# A minibinder against a bacterial BON domain-containing protein

The binder covered a mostly helical surface of its target, a bacterial BON domain-containing protein, and reached onto the adjoining loop and strand. This surface mixed lysines and other polar side chains with tryptophan, valine and proline.

Target sequence: MGAKGWEINNKVKGTLTKNWVDVPNLSISTVKDVVVIKGDLKFKGGKVSTDSDTAVIDVLKKIERELRQGTDIKMIKWELTQWEKRGGRWYKKKLKHESGS

Starting sequence of the 76-residue binder: MSRYEEMELIYNGLSPAAQRRILRFFDVDDDDDAIYILTTIVKHDIKKGGMSEEAAFEQMKRQLEMFEEMAEEEEN

This is the structural model for those sequences.
Amino acid sequence: MGAKGWEINNKVKGTLTKNWVDVPNLSISTVKDVVVIKGDLKFKGGKVSTDSDTAVIDVLKKIERELRQGTDIKMIKWELTQWEKRGGRWYKKKLKHESGS
Amino acid sequence: MSRYEEMELIYNGLSPAAQRRILRFFDVDDDDDAIYILTTIVKHDIKKGGMSEEAAFEQMKRQLEMFEEMAEEEEN
């Protein structure tokens, strides 16, 4: 009783687009009910302040809520370069060099 | 013709019932928002999916026609 893979994939891209994510820079794949999102998380036109961890995390949480409410997605695997989710909480990945401080 | 303009022609050629299902599918209120999302999907299929422009639009047309078929299969 799950949606077809293309329907899930399109819903994911649509939800990301509504939340100002620059979708063509991400790798998005869906196998049955599992979605994998990889790459650099970027936002269009400065619509989300990427200098604010809270602002980015709030958008990521909003995206997950919208996807879970609208589709039969069993799992979203985030493989972002600068963000990770552990135990239900979002964290920014630390960089080894030149943090700009 | 821009990709958005091409998608707009495709979308406007669909029945009102199919358009309503597409709006509901993406949870948007405005046809322009749906057209923008559909255009973004095509751009992604070209850039990351390695599809030609013509193939990506043909695939999207087939996917959108499924919304027409779903509407016809229900009595509501």
């Amino acid at each position: 009783m799950g949606a077809k893979g293309w329907e899930i994939n399109n819903k994911v891209k649509g939800t990301l687009t509504k939340n100002w994510v620059d979708v063509p820079n991400l790798s998005i794949s869906t196998v049955k009910d599992v979605v994998v999102i990889k790459g650099d998380l970027k936002f269009k036109g400065g619509k989300v302040s990427t200098d604010s961890d809270t602002a980015v995390i709030d958008v990521l949480k909003k995206i997950e809520r919208e996807l879970r409410q609208g589709t039969d997605i069993k799992m979203i695997k985030w493989e972002l370069t600068q963000w990770e989710k552990r135990g239900g909480r979002w964290y920014k990945k630390k960089l080894k060099h030149e943090s700009g401080s | 013709m821009s990709r958005y303009e091409e998608m707009e022609l495709i979308y406007n050629g669909l029945s009102p019932a199919a358009q309503r299902r597409i709006l509901r599918f993406f949870d948007v209120d405005d046809d322009d928002d749906a057209i923008y999302i559909l255009t973004t999907i095509v751009k992604h299929d070209i850039k990351k999916g390695g599809m030609s422009e013509e193939a990506a639009f043909e695939q999207m047309k087939r996917q959108l026609e499924m919304f027409e078929e779903m509407a016809e299969e229900e009595e509501n």

Each variant was made from the parent, meaning the best design up to that point, and compared with it. All structures and mutation effects were computed, not measured.

## 1. Positions 26, 41 and 63

The variant with F to Y at position 26, I to Q at position 41 and Q to R at position 63, set against the parent, was predicted to be a far weaker binder. In the parent, these residues had all touched target N10, with binder F26 also covering target G14. The variant could not be placed reliably on the target, and no single mutation could be blamed.

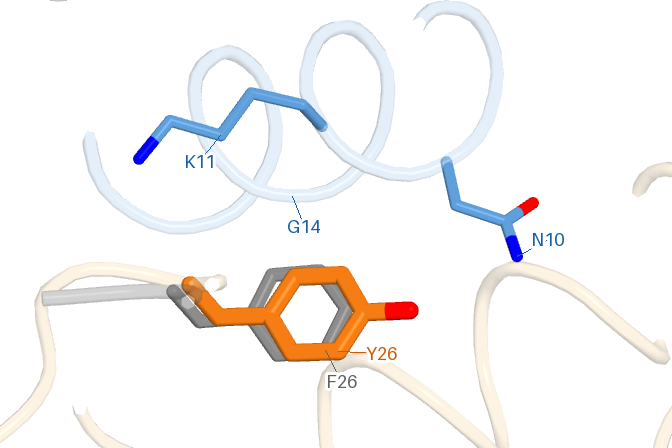
F to Y at position 26, with the variant overlaid on the parent's pose, the old side chain gray, the new one orange, and target N10, K11 and G14 blue. Here and below, any dashes link polar atoms that lie close in one sampled model; some don't hold up in repeat predictions, and the text doesn't count them.

## 2. Position 63

With Q to M at position 63 included, the binder was expected to underperform the parent by a wide margin. Glutamine had rested against target W6 and hydrogen-bonded to target N10. Methionine kept only the W6 contact, and binder I37 lost touch with target K18. The missing amide hydrogen bond was the likely cost.

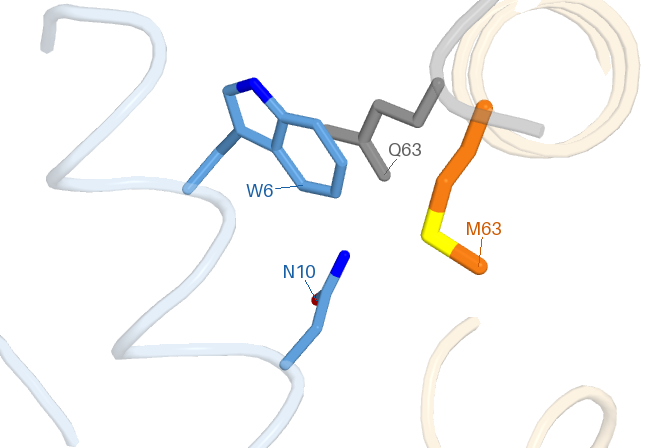
Q to M at position 63, beside target W6 and N10.

## 3. Position 25

Benchmarked against the parent, the variant with F to D at position 25 ranked far lower for predicted binding. The phenyl ring had lain across target E7, N10 and K11. Aspartate kept the backbone hydrogen bond to K11 but otherwise engaged target W6, and several other contacts rearranged. A short, charged side chain probably could not replace the ring's broad surface.

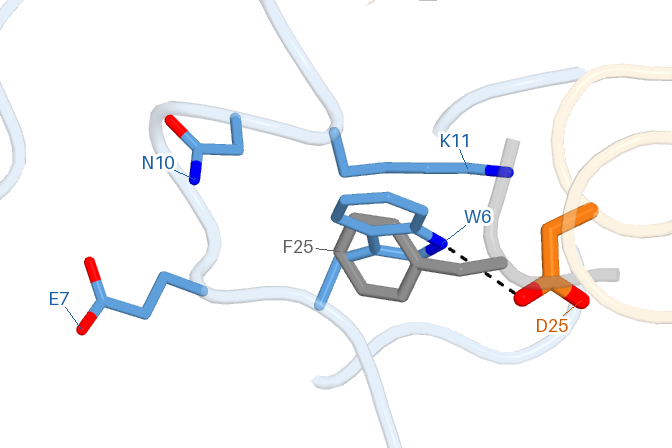
F to D at position 25, with target W6, E7, N10 and K11.

## 4. Position 28

The prediction for V to I at position 28 was essentially unaltered binding. Valine, in a binder loop, had leaned on target K18. Isoleucine only grazed that lysine, and binder I37 also lost contact with it, which suggested that close packing there mattered little. The parent was retained.

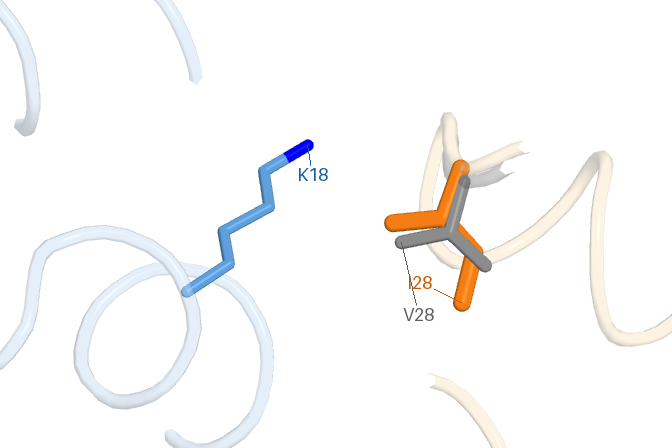
V to I at position 28, next to target K18.

## 5. Position 44

H to I at position 44, when placed in the parent, shifted predicted binding unfavorably. From helix 3, histidine had hydrogen-bonded to target K13 and the backbone of target L26. Isoleucine still touched target K13, V23 and P24, but its hydrocarbon side chain could form neither bond. Binder K47 also lost its hydrogen bond to target N25, so reduced polar pairing was a plausible cause.

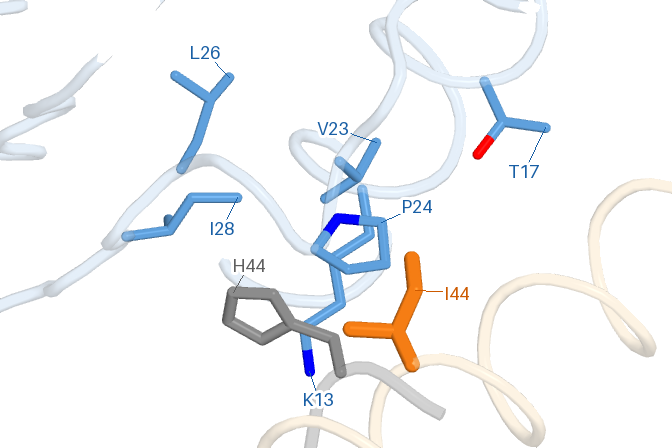
H to I at position 44, among target K13, T17, V23, P24, L26 and I28.

## 6. Position 44

The variant with H to S at position 44, set against the parent, was predicted to be a stronger binder. Serine kept the hydrogen bond and packing with target K13 while giving up histidine's other contacts, and binder T40 gained contact with target P24. A small hydroxyl side chain may have satisfied the lysine with less crowding. This variant became the parent.

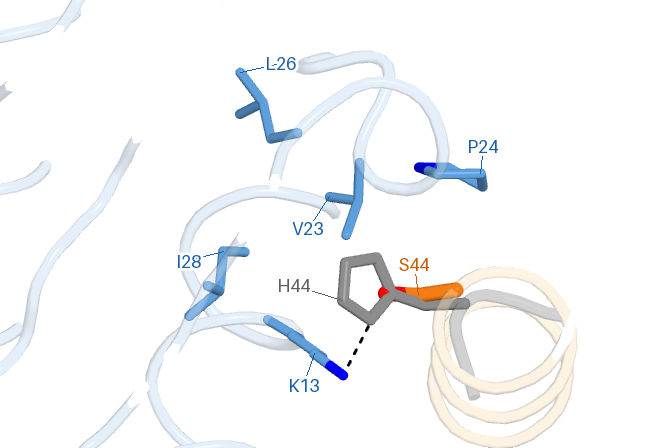
H to S at position 44, with target K13, V23, P24, L26 and I28.

## 7. Position 40

As long as T to S at position 40 was included, the binder was expected to underperform the parent. Threonine, on helix 3, had fitted against target T17, V23 and P24. Serine touched only T17, although it added a hydrogen bond there. That bond apparently did not repay the nonpolar packing lost with threonine's methyl group.

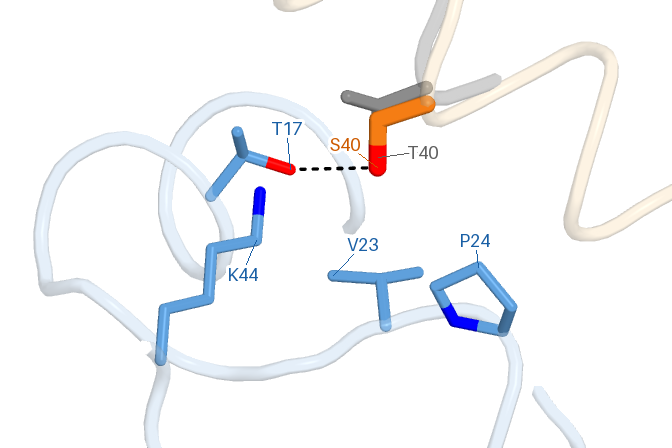
T to S at position 40, near target T17, V23, P24 and K44.

## 8. Position 25

Benchmarked against the parent, the variant with F to Y at position 25 ranked much lower for modelled binding. Tyrosine stayed against target K11 and hydrogen-bonded to the backbone of target E7. However, phenylalanine's packing against target E7 and N10 disappeared, as did its backbone hydrogen bond to K11. Accommodating the hydroxyl may have pulled the ring out of place.

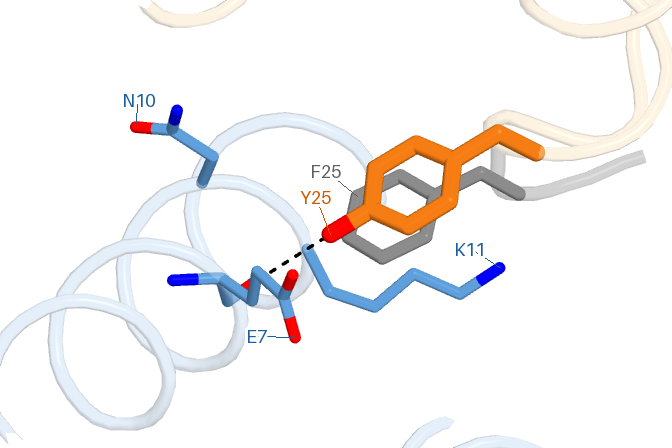
F to Y at position 25, beside target E7, N10 and K11.

## 9. Position 26

For F to N at position 26, the model predicted impaired binding. Asparagine preserved the backbone hydrogen bond to target K18 but lost the ring's contacts with target N10 and G14, while binder T40 parted from target P24. Glycine leaves an opening on a helix surface, which asparagine was probably too small to fill.

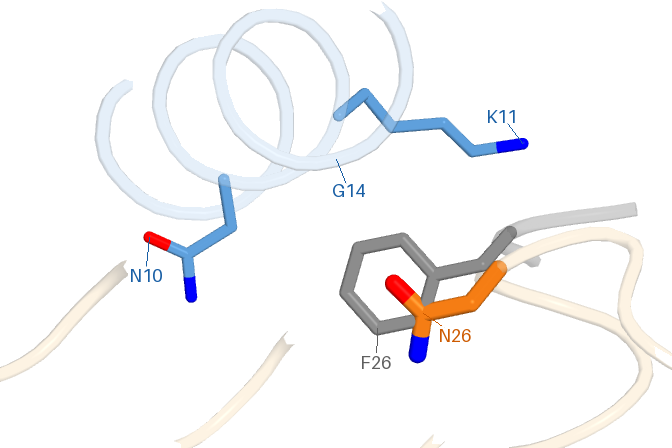
F to N at position 26, with target N10, K11 and G14.

## 10. Position 54

E to D at position 54, when placed in the parent, left predicted binding about where it was. Neither side chain made lasting contact with the target from this site on helix 4. Shortening it while keeping its charge presumably changed little at the interface, and the mutation was not carried forward.

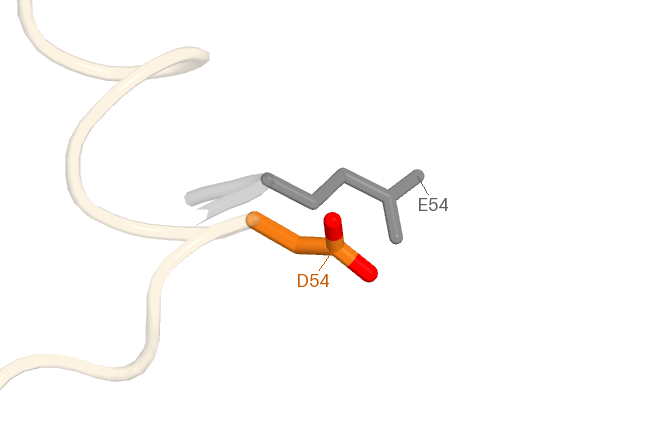
E to D at position 54, with no target residue near enough to show.

## 11. Positions 25, 43 and 63

The variant with F to I at position 25, K to I at position 43 and Q to M at position 63 was predicted to bind far more weakly than the parent. Binder F25 had covered target E7, N10 and K11, binder K43 had touched target P24, and binder Q63 had engaged target W6 and N10. No dependable binding arrangement emerged. The methionine had already been costly alone, but the mutations' shares here could not be separated.

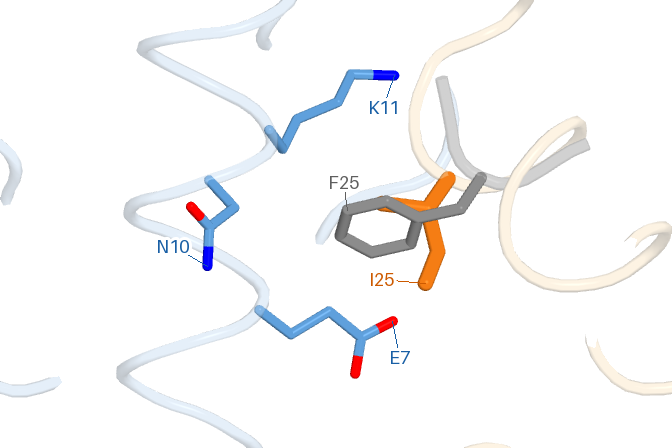
F to I at position 25, near target E7, N10 and K11.

## 12. Position 63

With Q to A at position 63 included, the binder was expected to fall far short of the parent. Alanine still touched target W6 but could not hydrogen-bond to target N10, and binder M66 lost its contact with W6. Both alanine and the longer methionine had now fared poorly, pointing to glutamine's amide more than its size.

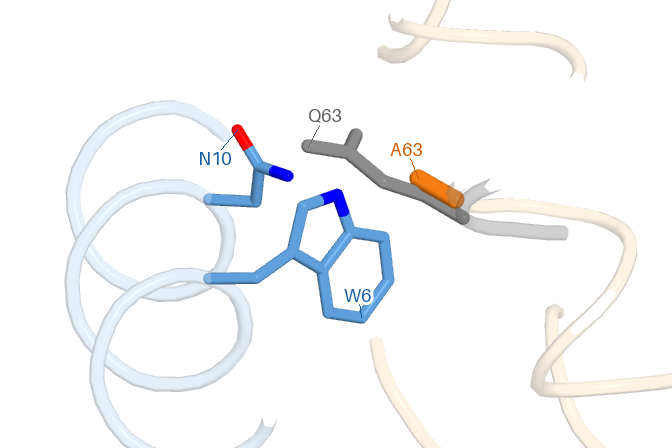
Q to A at position 63, beside target W6 and N10.

## 13. Positions 30, 48 and 66

Benchmarked against the parent, the variant with D to K at position 30, K to S at position 48 and M to Y at position 66 ranked higher for predicted binding. Position 30, in a loop, had no persistent target contact before or after. At position 48, lysine's packing along target N25, L26 and S27 gave way to a serine hydrogen bond with the L26 backbone. Binder Y66 kept methionine's contact with target W6 and added packing and a hydrogen bond to target E7.

The new bonds may have outweighed the lost contacts, including that of binder T40 with target P24, but no mutation was tested alone. All three passed into the new parent.

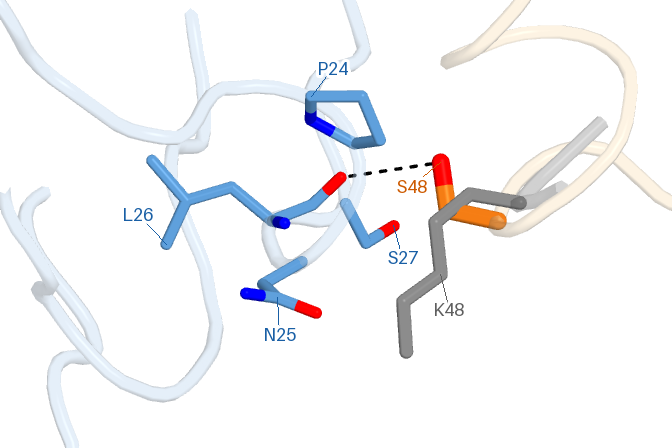
K to S at position 48, with target P24, N25, L26 and S27.

## 14. Positions 36, 37 and 44

The prediction for Y to T at position 36, I to S at position 37 and S to V at position 44 was severely impaired binding. Binder Y36 had touched target T17 and hydrogen-bonded to target K44, while binder I37 had covered target G14, T17 and K18. Their smaller replacements scarcely reached the target. Valine added contact with target V23 and P24 but lacked serine's hydrogen bond to target K13. Any of these losses could have contributed.

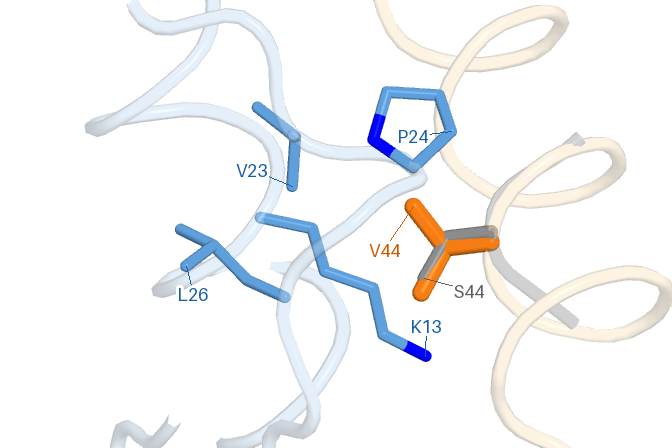
S to V at position 44, among target K13, V23, P24 and L26.

## 15. Position 38

L to N at position 38, when placed in the parent, left modelled binding roughly unchanged. Although it sat on helix 3, this position made no consistent target contact with either side chain. Binder F26 lost contact with target N10, apparently at little cost. The parent kept its leucine.

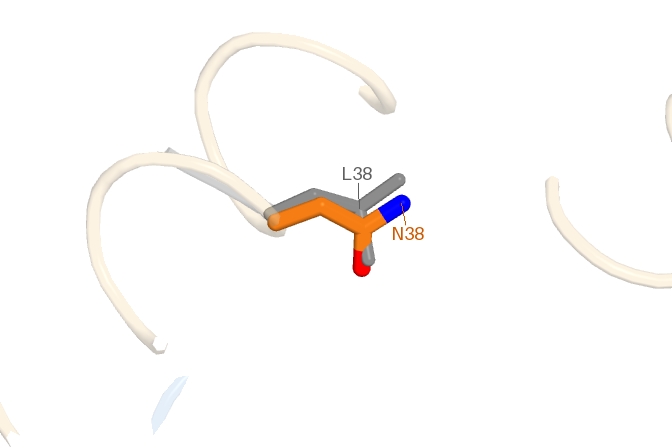
L to N at position 38, with no target residue close enough to draw.

## 16. Positions 26, 28 and 44

The variant with F to L at position 26, V to D at position 28 and S to M at position 44, set against the parent, was predicted to be a much weaker binder. Binder F26 had covered target N10 and G14, binder V28 had touched target K18, and binder S44 had hydrogen-bonded to target K13. The variant's placement was too uncertain for its contacts to explain the result.

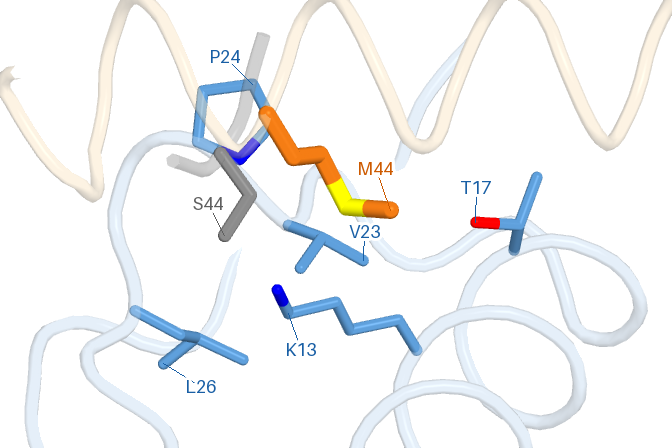
S to M at position 44, with target K13, T17, V23, P24 and L26.

## The resulting design

The best design was variant 13, whose predicted binding was far better than the starting design's and whose interface was modelled with confidence. It carried D to K at position 30, H to S at position 44, K to S at position 48 and M to Y at position 66.

Final sequence: MSRYEEMELIYNGLSPAAQRRILRFFDVDKDDDAIYILTTIVKSDIKSGGMSEEAAFEQMKRQLEYFEEMAEEEEN

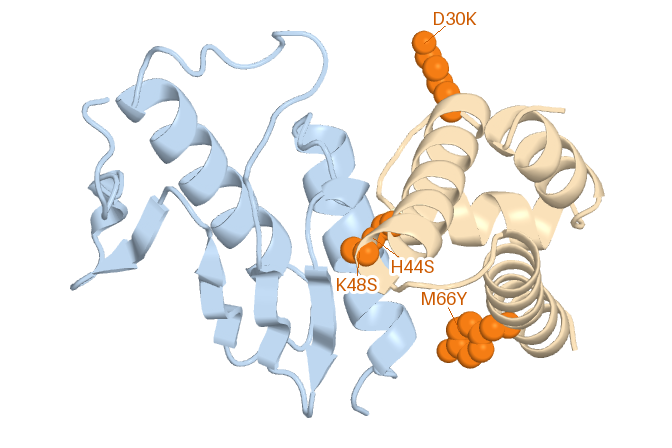
The final complex, with the target pale blue, the binder pale orange and side chains differing from the start as orange spheres.

## What the target wanted from a binder

The predictions favored phenylalanines at binder positions 25 and 26, on helix 2, covering the target helix from E7 to G14. On helix 3, threonine was preferred to serine at position 40, against target T17 and V23. The best design also kept bulky Y36 and I37 against target T17, and acidic D27 and D45 in salt bridges with target K18 and K13, though none of these was tested alone.

Among polar side chains, the predictions favored a small hydrogen-bonding residue at binder position 44, for target K13, and glutamine at position 63, for target N10. Binder S48 and Y66, bonded to the target's L26 backbone and E7, were favored as a group with K30. The changes to avoid, by the same predictions, were nonpolar replacements at positions 44 and 63, loss of either phenyl ring, and even an added hydroxyl on F25.